Q: The target is the antirestriction protein ArdR from Burkholderiales, or possibly one domain of it: MSLIDEARRWRQQWGYVGRGGVIVVFEGKAQGWVNELRNPERWQPGCVAFDEQGRSWTTIAGNERDGALMWLPNDPIKGE

The starting binder is this nanobody, numbered sequentially along its chain: QVQLVESGGGLVQTGGSLRLSCAASGRSISNYYMGWFRQAPGKEREFVSSINSNGSRTFYANSVKGRFTISRDNAKNTVYLQMNSLKAEDTAVYYCAAFLDEGDTSVSAGYYDYWGQGTQVTVSS

A: All structures and outcomes here are computed predictions, not laboratory measurements.

Q: The first trial gives the binder valine in place of Glu102, serine in place of Asp104 and serine in place of Val107. Is predicted binding preserved?

A: No, it's greatly reduced, and the start remains the template, the best design so far. In the binder's CDR3 loop, Glu102 and Asp104 form salt bridges with the target's Arg38, while Val107 rests against the target's Gln31. The variant has no reliable pose. Losing those charges may matter, but the mutations can't be judged separately.

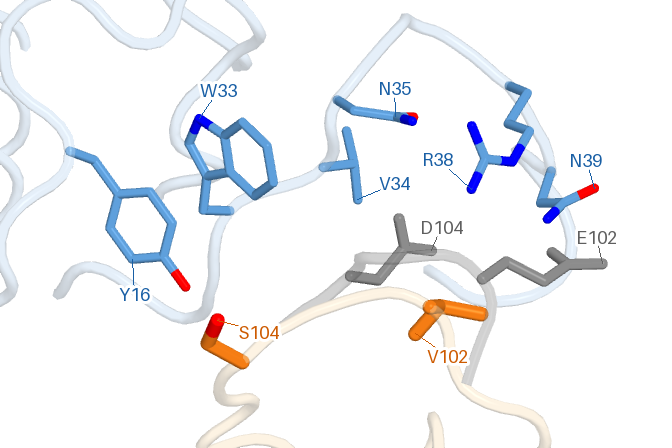
Valine in place of Glu102 and serine in place of Asp104, overlaid on the template's pose near target Val34 and Arg38, with old side chains gray, new ones orange and target residues blue. Only one of the repeated predictions is pictured each time, with dashes for its possible hydrogen bonds; the text counts only contacts that most of the models share.

Q: Does modelled binding survive lysine in place of Asp104, alanine in place of Val107 and glutamate in place of Gly110?

A: No, it weakens sharply. Gly110 has no steady contact to lose, but lysine puts a positive charge where aspartate pairs with the target's Arg38. Repulsion is plausible, though the variant can't be placed with confidence.

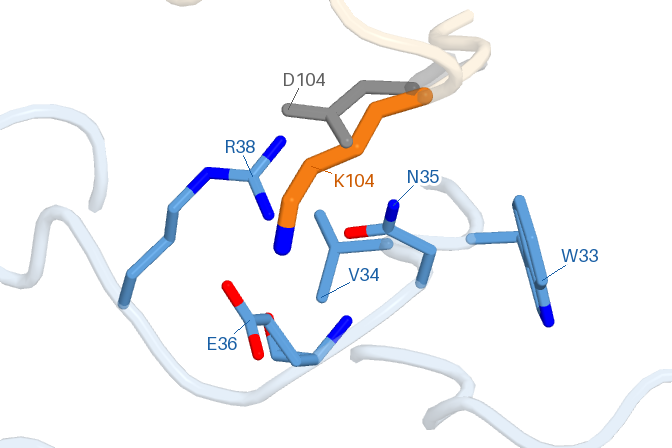
Lysine in place of Asp104, overlaid on the template's pose near target Val34 and Arg38.

Q: Identify the predicted impact of tyrosine in place of Phe59, alanine in place of Gly110 and isoleucine in place of Tyr111.

A: Predicted binding strength falls steeply, and the pose is uncertain. Phe59, in CDR2, lies against the target's Trp14 and Tyr16, and Tyr111 against its Arg42 and Trp43. Isoleucine may be a poor substitute for that flat ring, but it isn't tested alone.

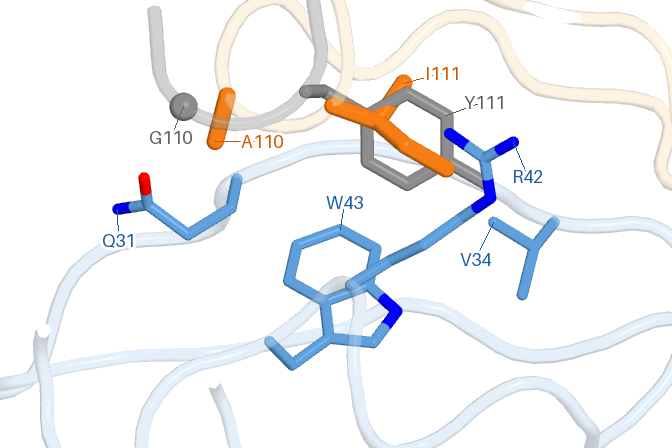
Isoleucine in place of Tyr111 and alanine in place of Gly110, near target Arg42 and Trp43.

Q: Suppose arginine in place of Gly103, threonine in place of Asp104 and isoleucine in place of Tyr111 were present. Would the model expect a poorer binder?

A: Yes, a much poorer one, with no dependable pose. Gly103 only grazes the target's Trp33, and arginine adds bulk there. The others remove Asp104's charge and Tyr111's ring, so any of them could contribute.

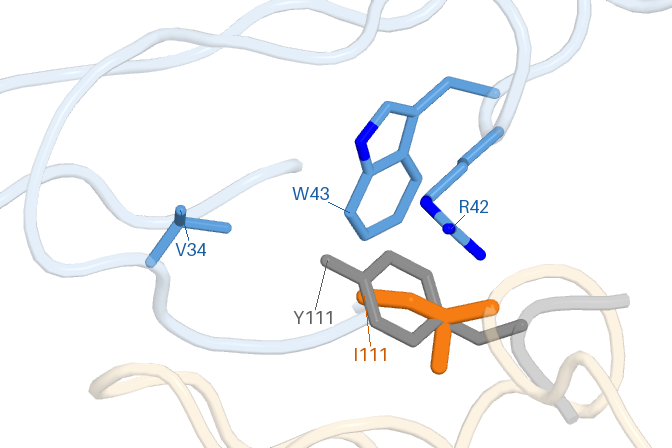
Isoleucine in place of Tyr111, near target Val34, Arg42 and Trp43.

Q: Is predicted binding preserved with leucine in place of Arg57, tyrosine in place of Phe59 and histidine in place of Asp104?

A: No, it's far lower. Arg57, in CDR2, hydrogen-bonds to the target's backbone at Trp14 and Gly15, which leucine's side chain cannot do. Histidine also lacks the negative charge that suits the target's Arg38. With the pose unresolved, these remain possible causes.

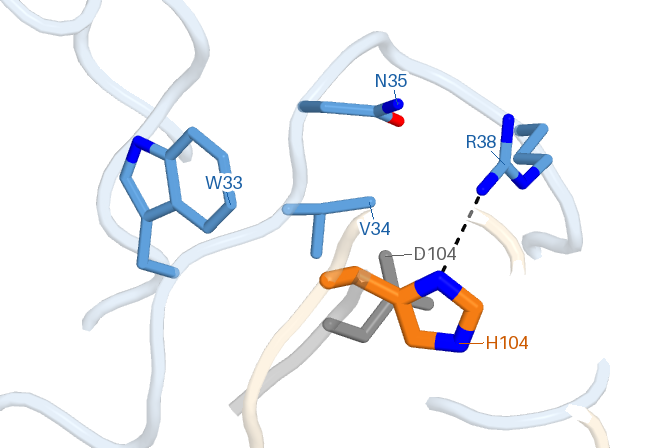
Histidine in place of Asp104, near target Val34 and Arg38.

Q: Does modelled binding survive threonine in place of Gly110 intact?

A: Yes, essentially intact, and the template is unchanged. Threonine hydrogen-bonds to the backbone of the target's Arg42, where glycine has no lasting contact. Elsewhere, Phe59 reaches the target's Trp10, while Asn62 loses its hydrogen bond to the target's Gln13. The gains and loss may cancel.

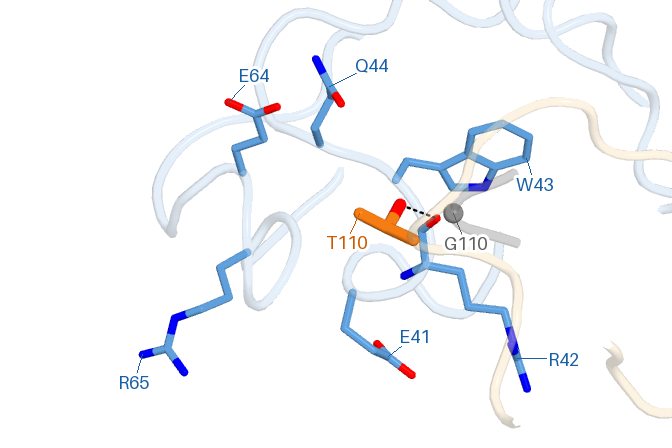
Threonine in place of Gly110, near target Arg42, Trp43 and Glu64.

Q: Identify the predicted impact of threonine in place of Phe59.

A: Predicted binding strength decreases, and no clear pose emerges. Small, polar threonine probably can't cover the target's Trp14 and Tyr16 as the phenyl ring does.

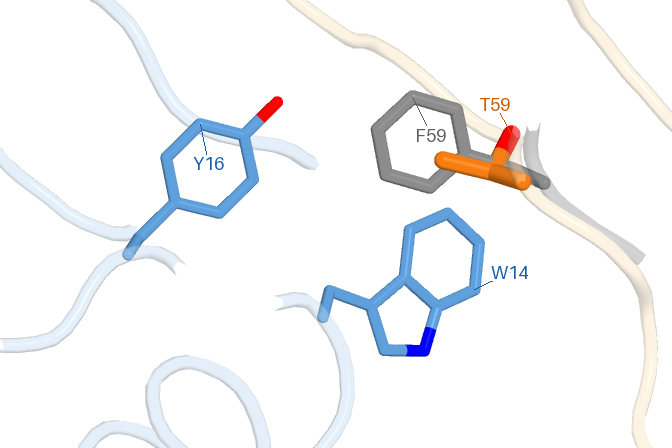
Threonine in place of Phe59, near target Trp14 and Tyr16.

Q: Suppose valine in place of Thr105, methionine in place of Val107 and threonine in place of Gly110 were present. Would the model expect a poorer binder?

A: No, a much better one, which becomes the template. Valine gives up threonine's hydrogen bond and packing with the target's Tyr16 and settles against its Trp10 and Gly32. Methionine keeps the contact with the target's Gln31 and also reaches Trp10. Both positions retain their backbone hydrogen bonds, to target Trp33 and Gln31 respectively.

Thr110 leans on the target's Arg42, Ser108 meets its Trp43, and Phe59 trades its Tyr16 for Trp10. Asn62 loses its bond to target Gln13, and the binder's framework Glu44 nears the like-charged target Glu64. Since Thr110 alone changes little, nonpolar packing around Trp10 is a likely source of the gain.

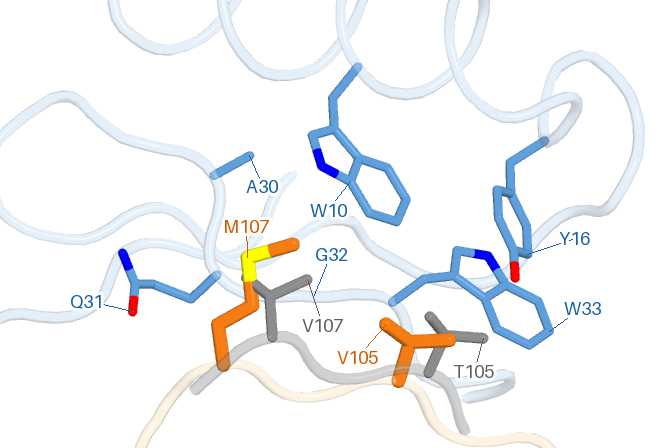
Valine in place of Thr105 and methionine in place of Val107, near target Trp10, Tyr16, Gln31 and Trp33.

Q: Is predicted binding preserved with threonine in place of Val105?

A: No, it's reduced, so valine stays. This reversal restores the hydrogen bond to the target's Tyr16 but loses the packing on its Trp10 and Gly32. Thr110 also shifts from packing to hydrogen bonding with target Arg42. Threonine and valine are similar in shape, which suggests that this spot prefers a methyl group to a hydroxyl.

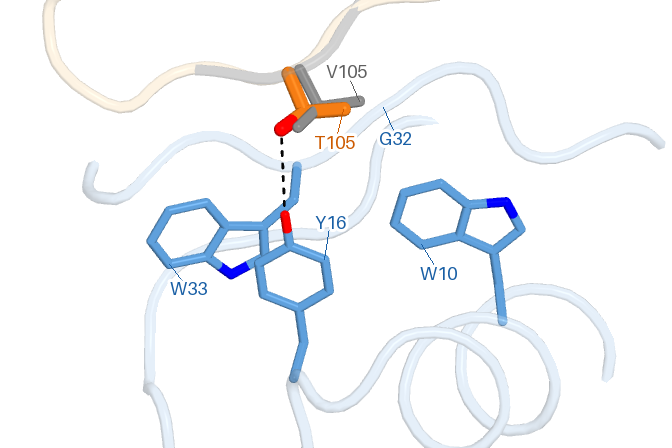
Threonine in place of Val105, near target Trp10, Tyr16 and Gly32.

Q: Does modelled binding survive histidine in place of Ser106 intact?

A: No, it weakens greatly, with no trustworthy pose. Serine only brushes the target's Gln31, Gly32 and Trp43. It sits between binder residues that bond to the target's strand, so a ring may crowd that pairing.

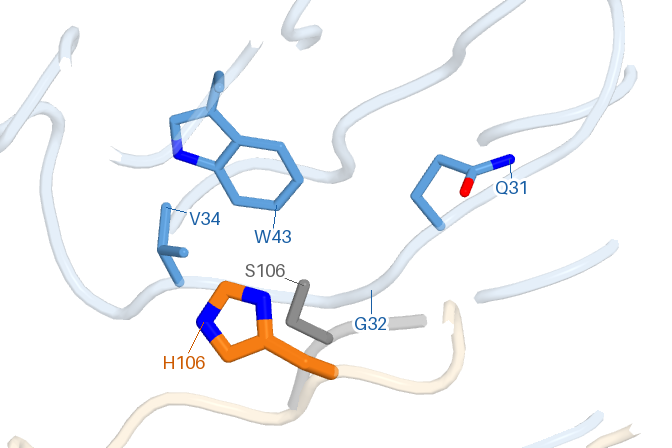
Histidine in place of Ser106, near target Gln31, Gly32 and Trp43.

Q: Identify the predicted impact of tyrosine in place of Ser106.

A: Predicted binding strength drops sharply. Tyrosine packs against the target's Val34 and Trp43, while Phe59 picks up target Tyr16 and Met107 target Trp14. However, Ser108 leaves Trp43, and Arg57 loses its bond to the Trp14 backbone. As with histidine, the bulk may displace the binder at a cost the new contacts don't repay.

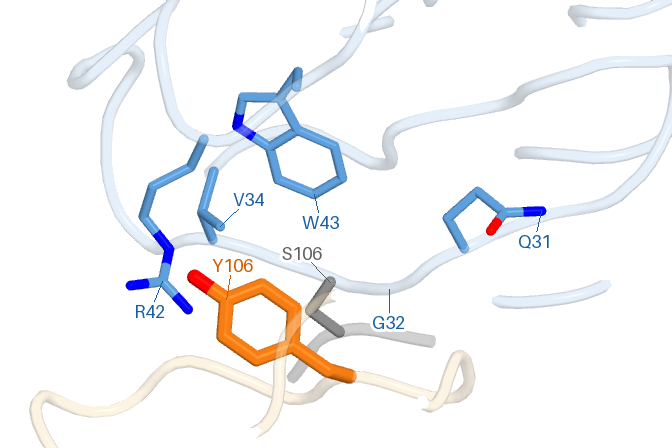
Tyrosine in place of Ser106, near target Val34 and Trp43.

Q: Suppose threonine in place of Ser106, isoleucine in place of Met107 and glutamate in place of Ala109 were present. Would the model expect a poorer binder?

A: Yes, a far poorer one that can't be positioned reliably. Threonine adds bulk at 106, and branched isoleucine may not reach the target's Trp10 as methionine does. The new charge at 109 is another unknown.

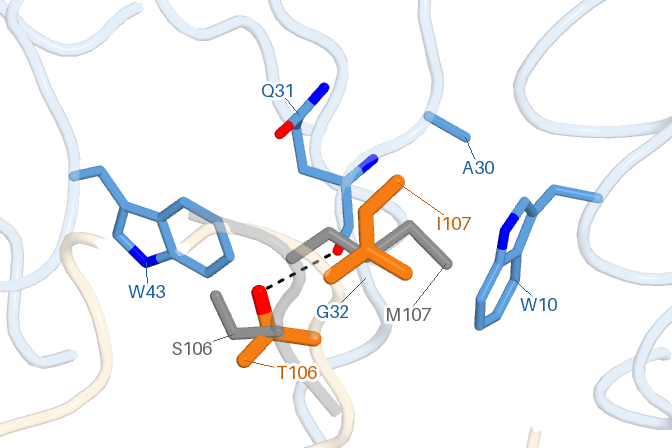
Isoleucine in place of Met107 and threonine in place of Ser106, near target Trp10, Gln31 and Trp43.

Q: Is predicted binding preserved with glycine in place of Glu102?

A: Preserved and improved, making this the new template. By now Glu102 scarcely meets the target's Arg38, so little is lost. Glycine makes no steady contact, and Arg57 gains packing against the target's Trp14. The contacts don't readily explain the gain, though added flexibility might help CDR3 settle.

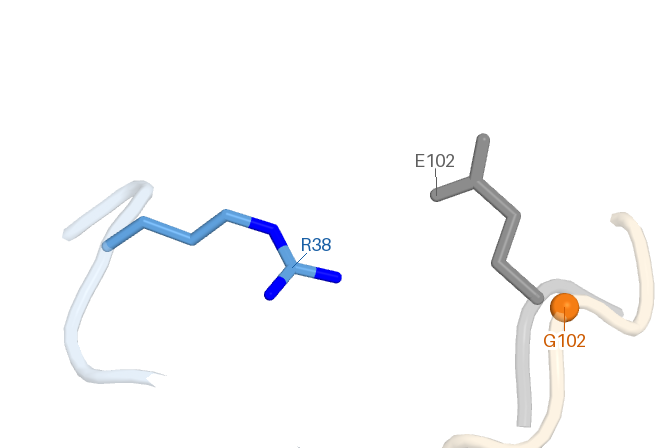
Glycine in place of Glu102, near target Arg38.

Q: Does modelled binding survive lysine in place of Arg57, tryptophan in place of Ser106 and tyrosine in place of Asp113?

A: No, it weakens severely, leaving the pose in doubt. In this template, Arg57 hydrogen-bonds to the target's Trp14 and Tyr16, Ser106 sits against its Trp43, and Asp113 forms a salt bridge with its Arg42. Another ring at 106 is suspect, but all these contacts are at risk.

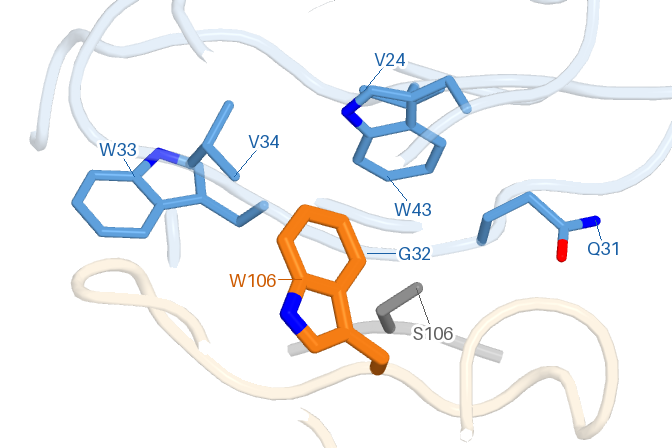
Tryptophan in place of Ser106, near target Gln31, Val34 and Trp43.

Q: Identify the predicted impact of arginine in place of Gly103, phenylalanine in place of Tyr111 and threonine in place of Asp113.

A: Predicted binding strength decreases greatly, without a convincing pose. Phenylalanine keeps the ring that lies on the target's Val34, Arg42 and Trp43, but drops the hydroxyl. Threonine removes the charge facing Arg42, and arginine adds bulk near target Trp33. Their effects can't be separated.

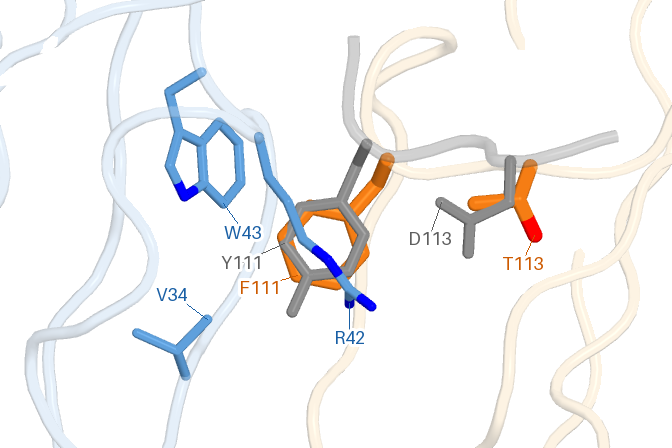
Phenylalanine in place of Tyr111 and threonine in place of Asp113, near target Arg42 and Trp43.

Q: Suppose glycine in place of Asp104, threonine in place of Ser106 and phenylalanine in place of Tyr111 were present. Would the model expect a poorer binder?

A: Yes, much poorer, and its placement is unclear. Glycine gives up both the salt bridge to the target's Arg38 and the packing on its Val34. The other mutations alter side chains touching target Trp43 and may share responsibility.

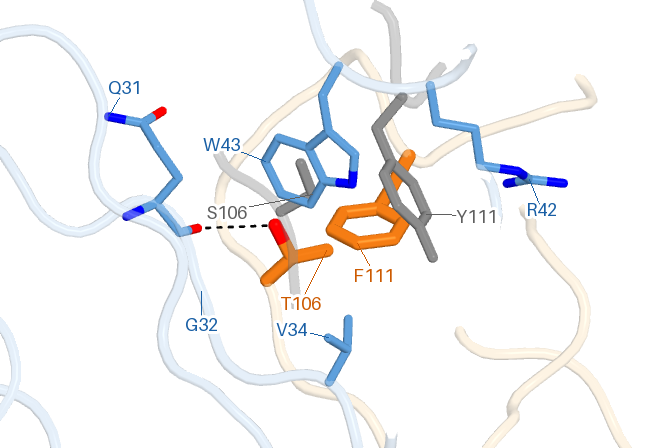
Phenylalanine in place of Tyr111 and threonine in place of Ser106, near target Val34 and Trp43.

Q: Is predicted binding preserved with leucine in place of Asp113?

A: No, it's greatly reduced. The salt bridge to the target's Arg42 disappears, and leucine finds no steady partner. Arg57 also loses its packing on target Trp14, Ser106 its packing on target Trp43, and Thr110 its bond to the backbone of target Glu64. The charge pair appears to steady the wider interface.

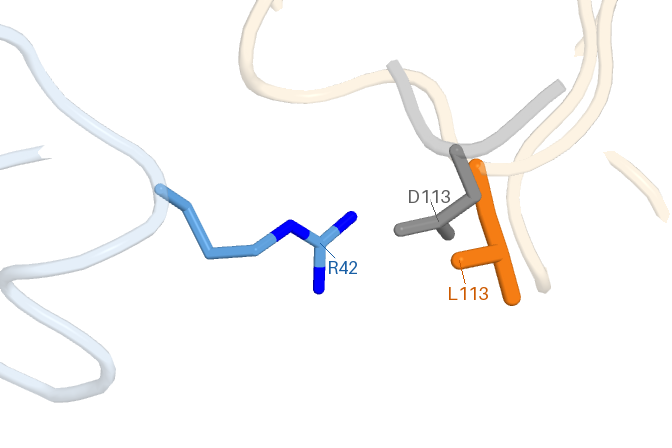
Leucine in place of Asp113, near target Arg42.

Q: Does modelled binding survive isoleucine in place of Phe59, phenylalanine in place of Val105 and tyrosine in place of Ser106?

A: No, it weakens markedly, with no settled pose. Isoleucine removes the ring lying on the target's Trp10 and Trp14, and phenylalanine may overfill valine's spot by target Gly32. Tyrosine at 106 is already unfavorable alone, so the others' share is unknown.

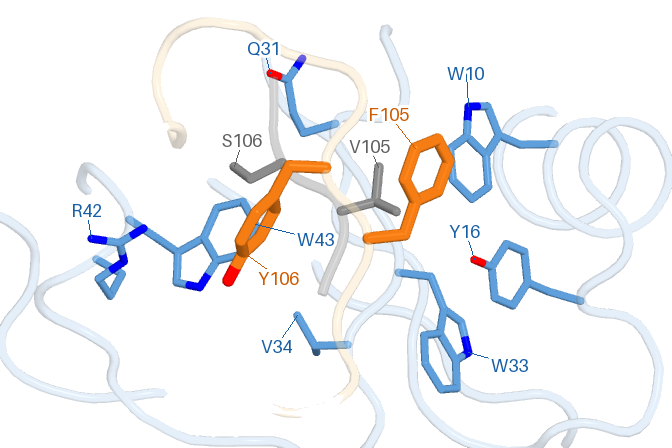
Phenylalanine in place of Val105 and tyrosine in place of Ser106, near target Trp10, Trp33 and Trp43.

Q: Which design comes out best overall?

A: The one carrying Gly102, Val105, Met107 and Thr110. It is predicted to bind far better than the start, with moderate confidence in its interface.

Its sequence is: QVQLVESGGGLVQTGGSLRLSCAASGRSISNYYMGWFRQAPGKEREFVSSINSNGSRTFYANSVKGRFTISRDNAKNTVYLQMNSLKAEDTAVYYCAAFLDGGDVSMSATYYDYWGQGTQVTVSS

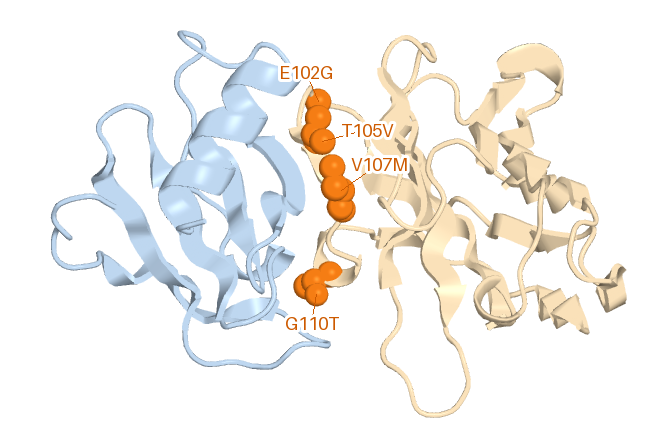
The final complex, with the target pale blue, the binder pale orange and side chains that differ from the start as orange spheres.

Q: What does this target want from a binder?

A: The predictions favor a CDR3 whose backbone pairs with the target's Gln31 and Trp33, with nonpolar side chains around the target's Trp10: valine at binder position 105, methionine at 107 and phenylalanine at 59. They also favor Asp113 opposite the target's Arg42, small serine at 106, and glycine over glutamate at 102.

Asp104 facing target Arg38, Tyr111 against target Arg42 and Trp43, and Arg57 beside target Trp14 and Tyr16 look worth keeping, though each is changed only alongside other mutations. The predictions argue against rings at 106, threonine at 59 or 105, and replacing the charge at 113 with a nonpolar side chain.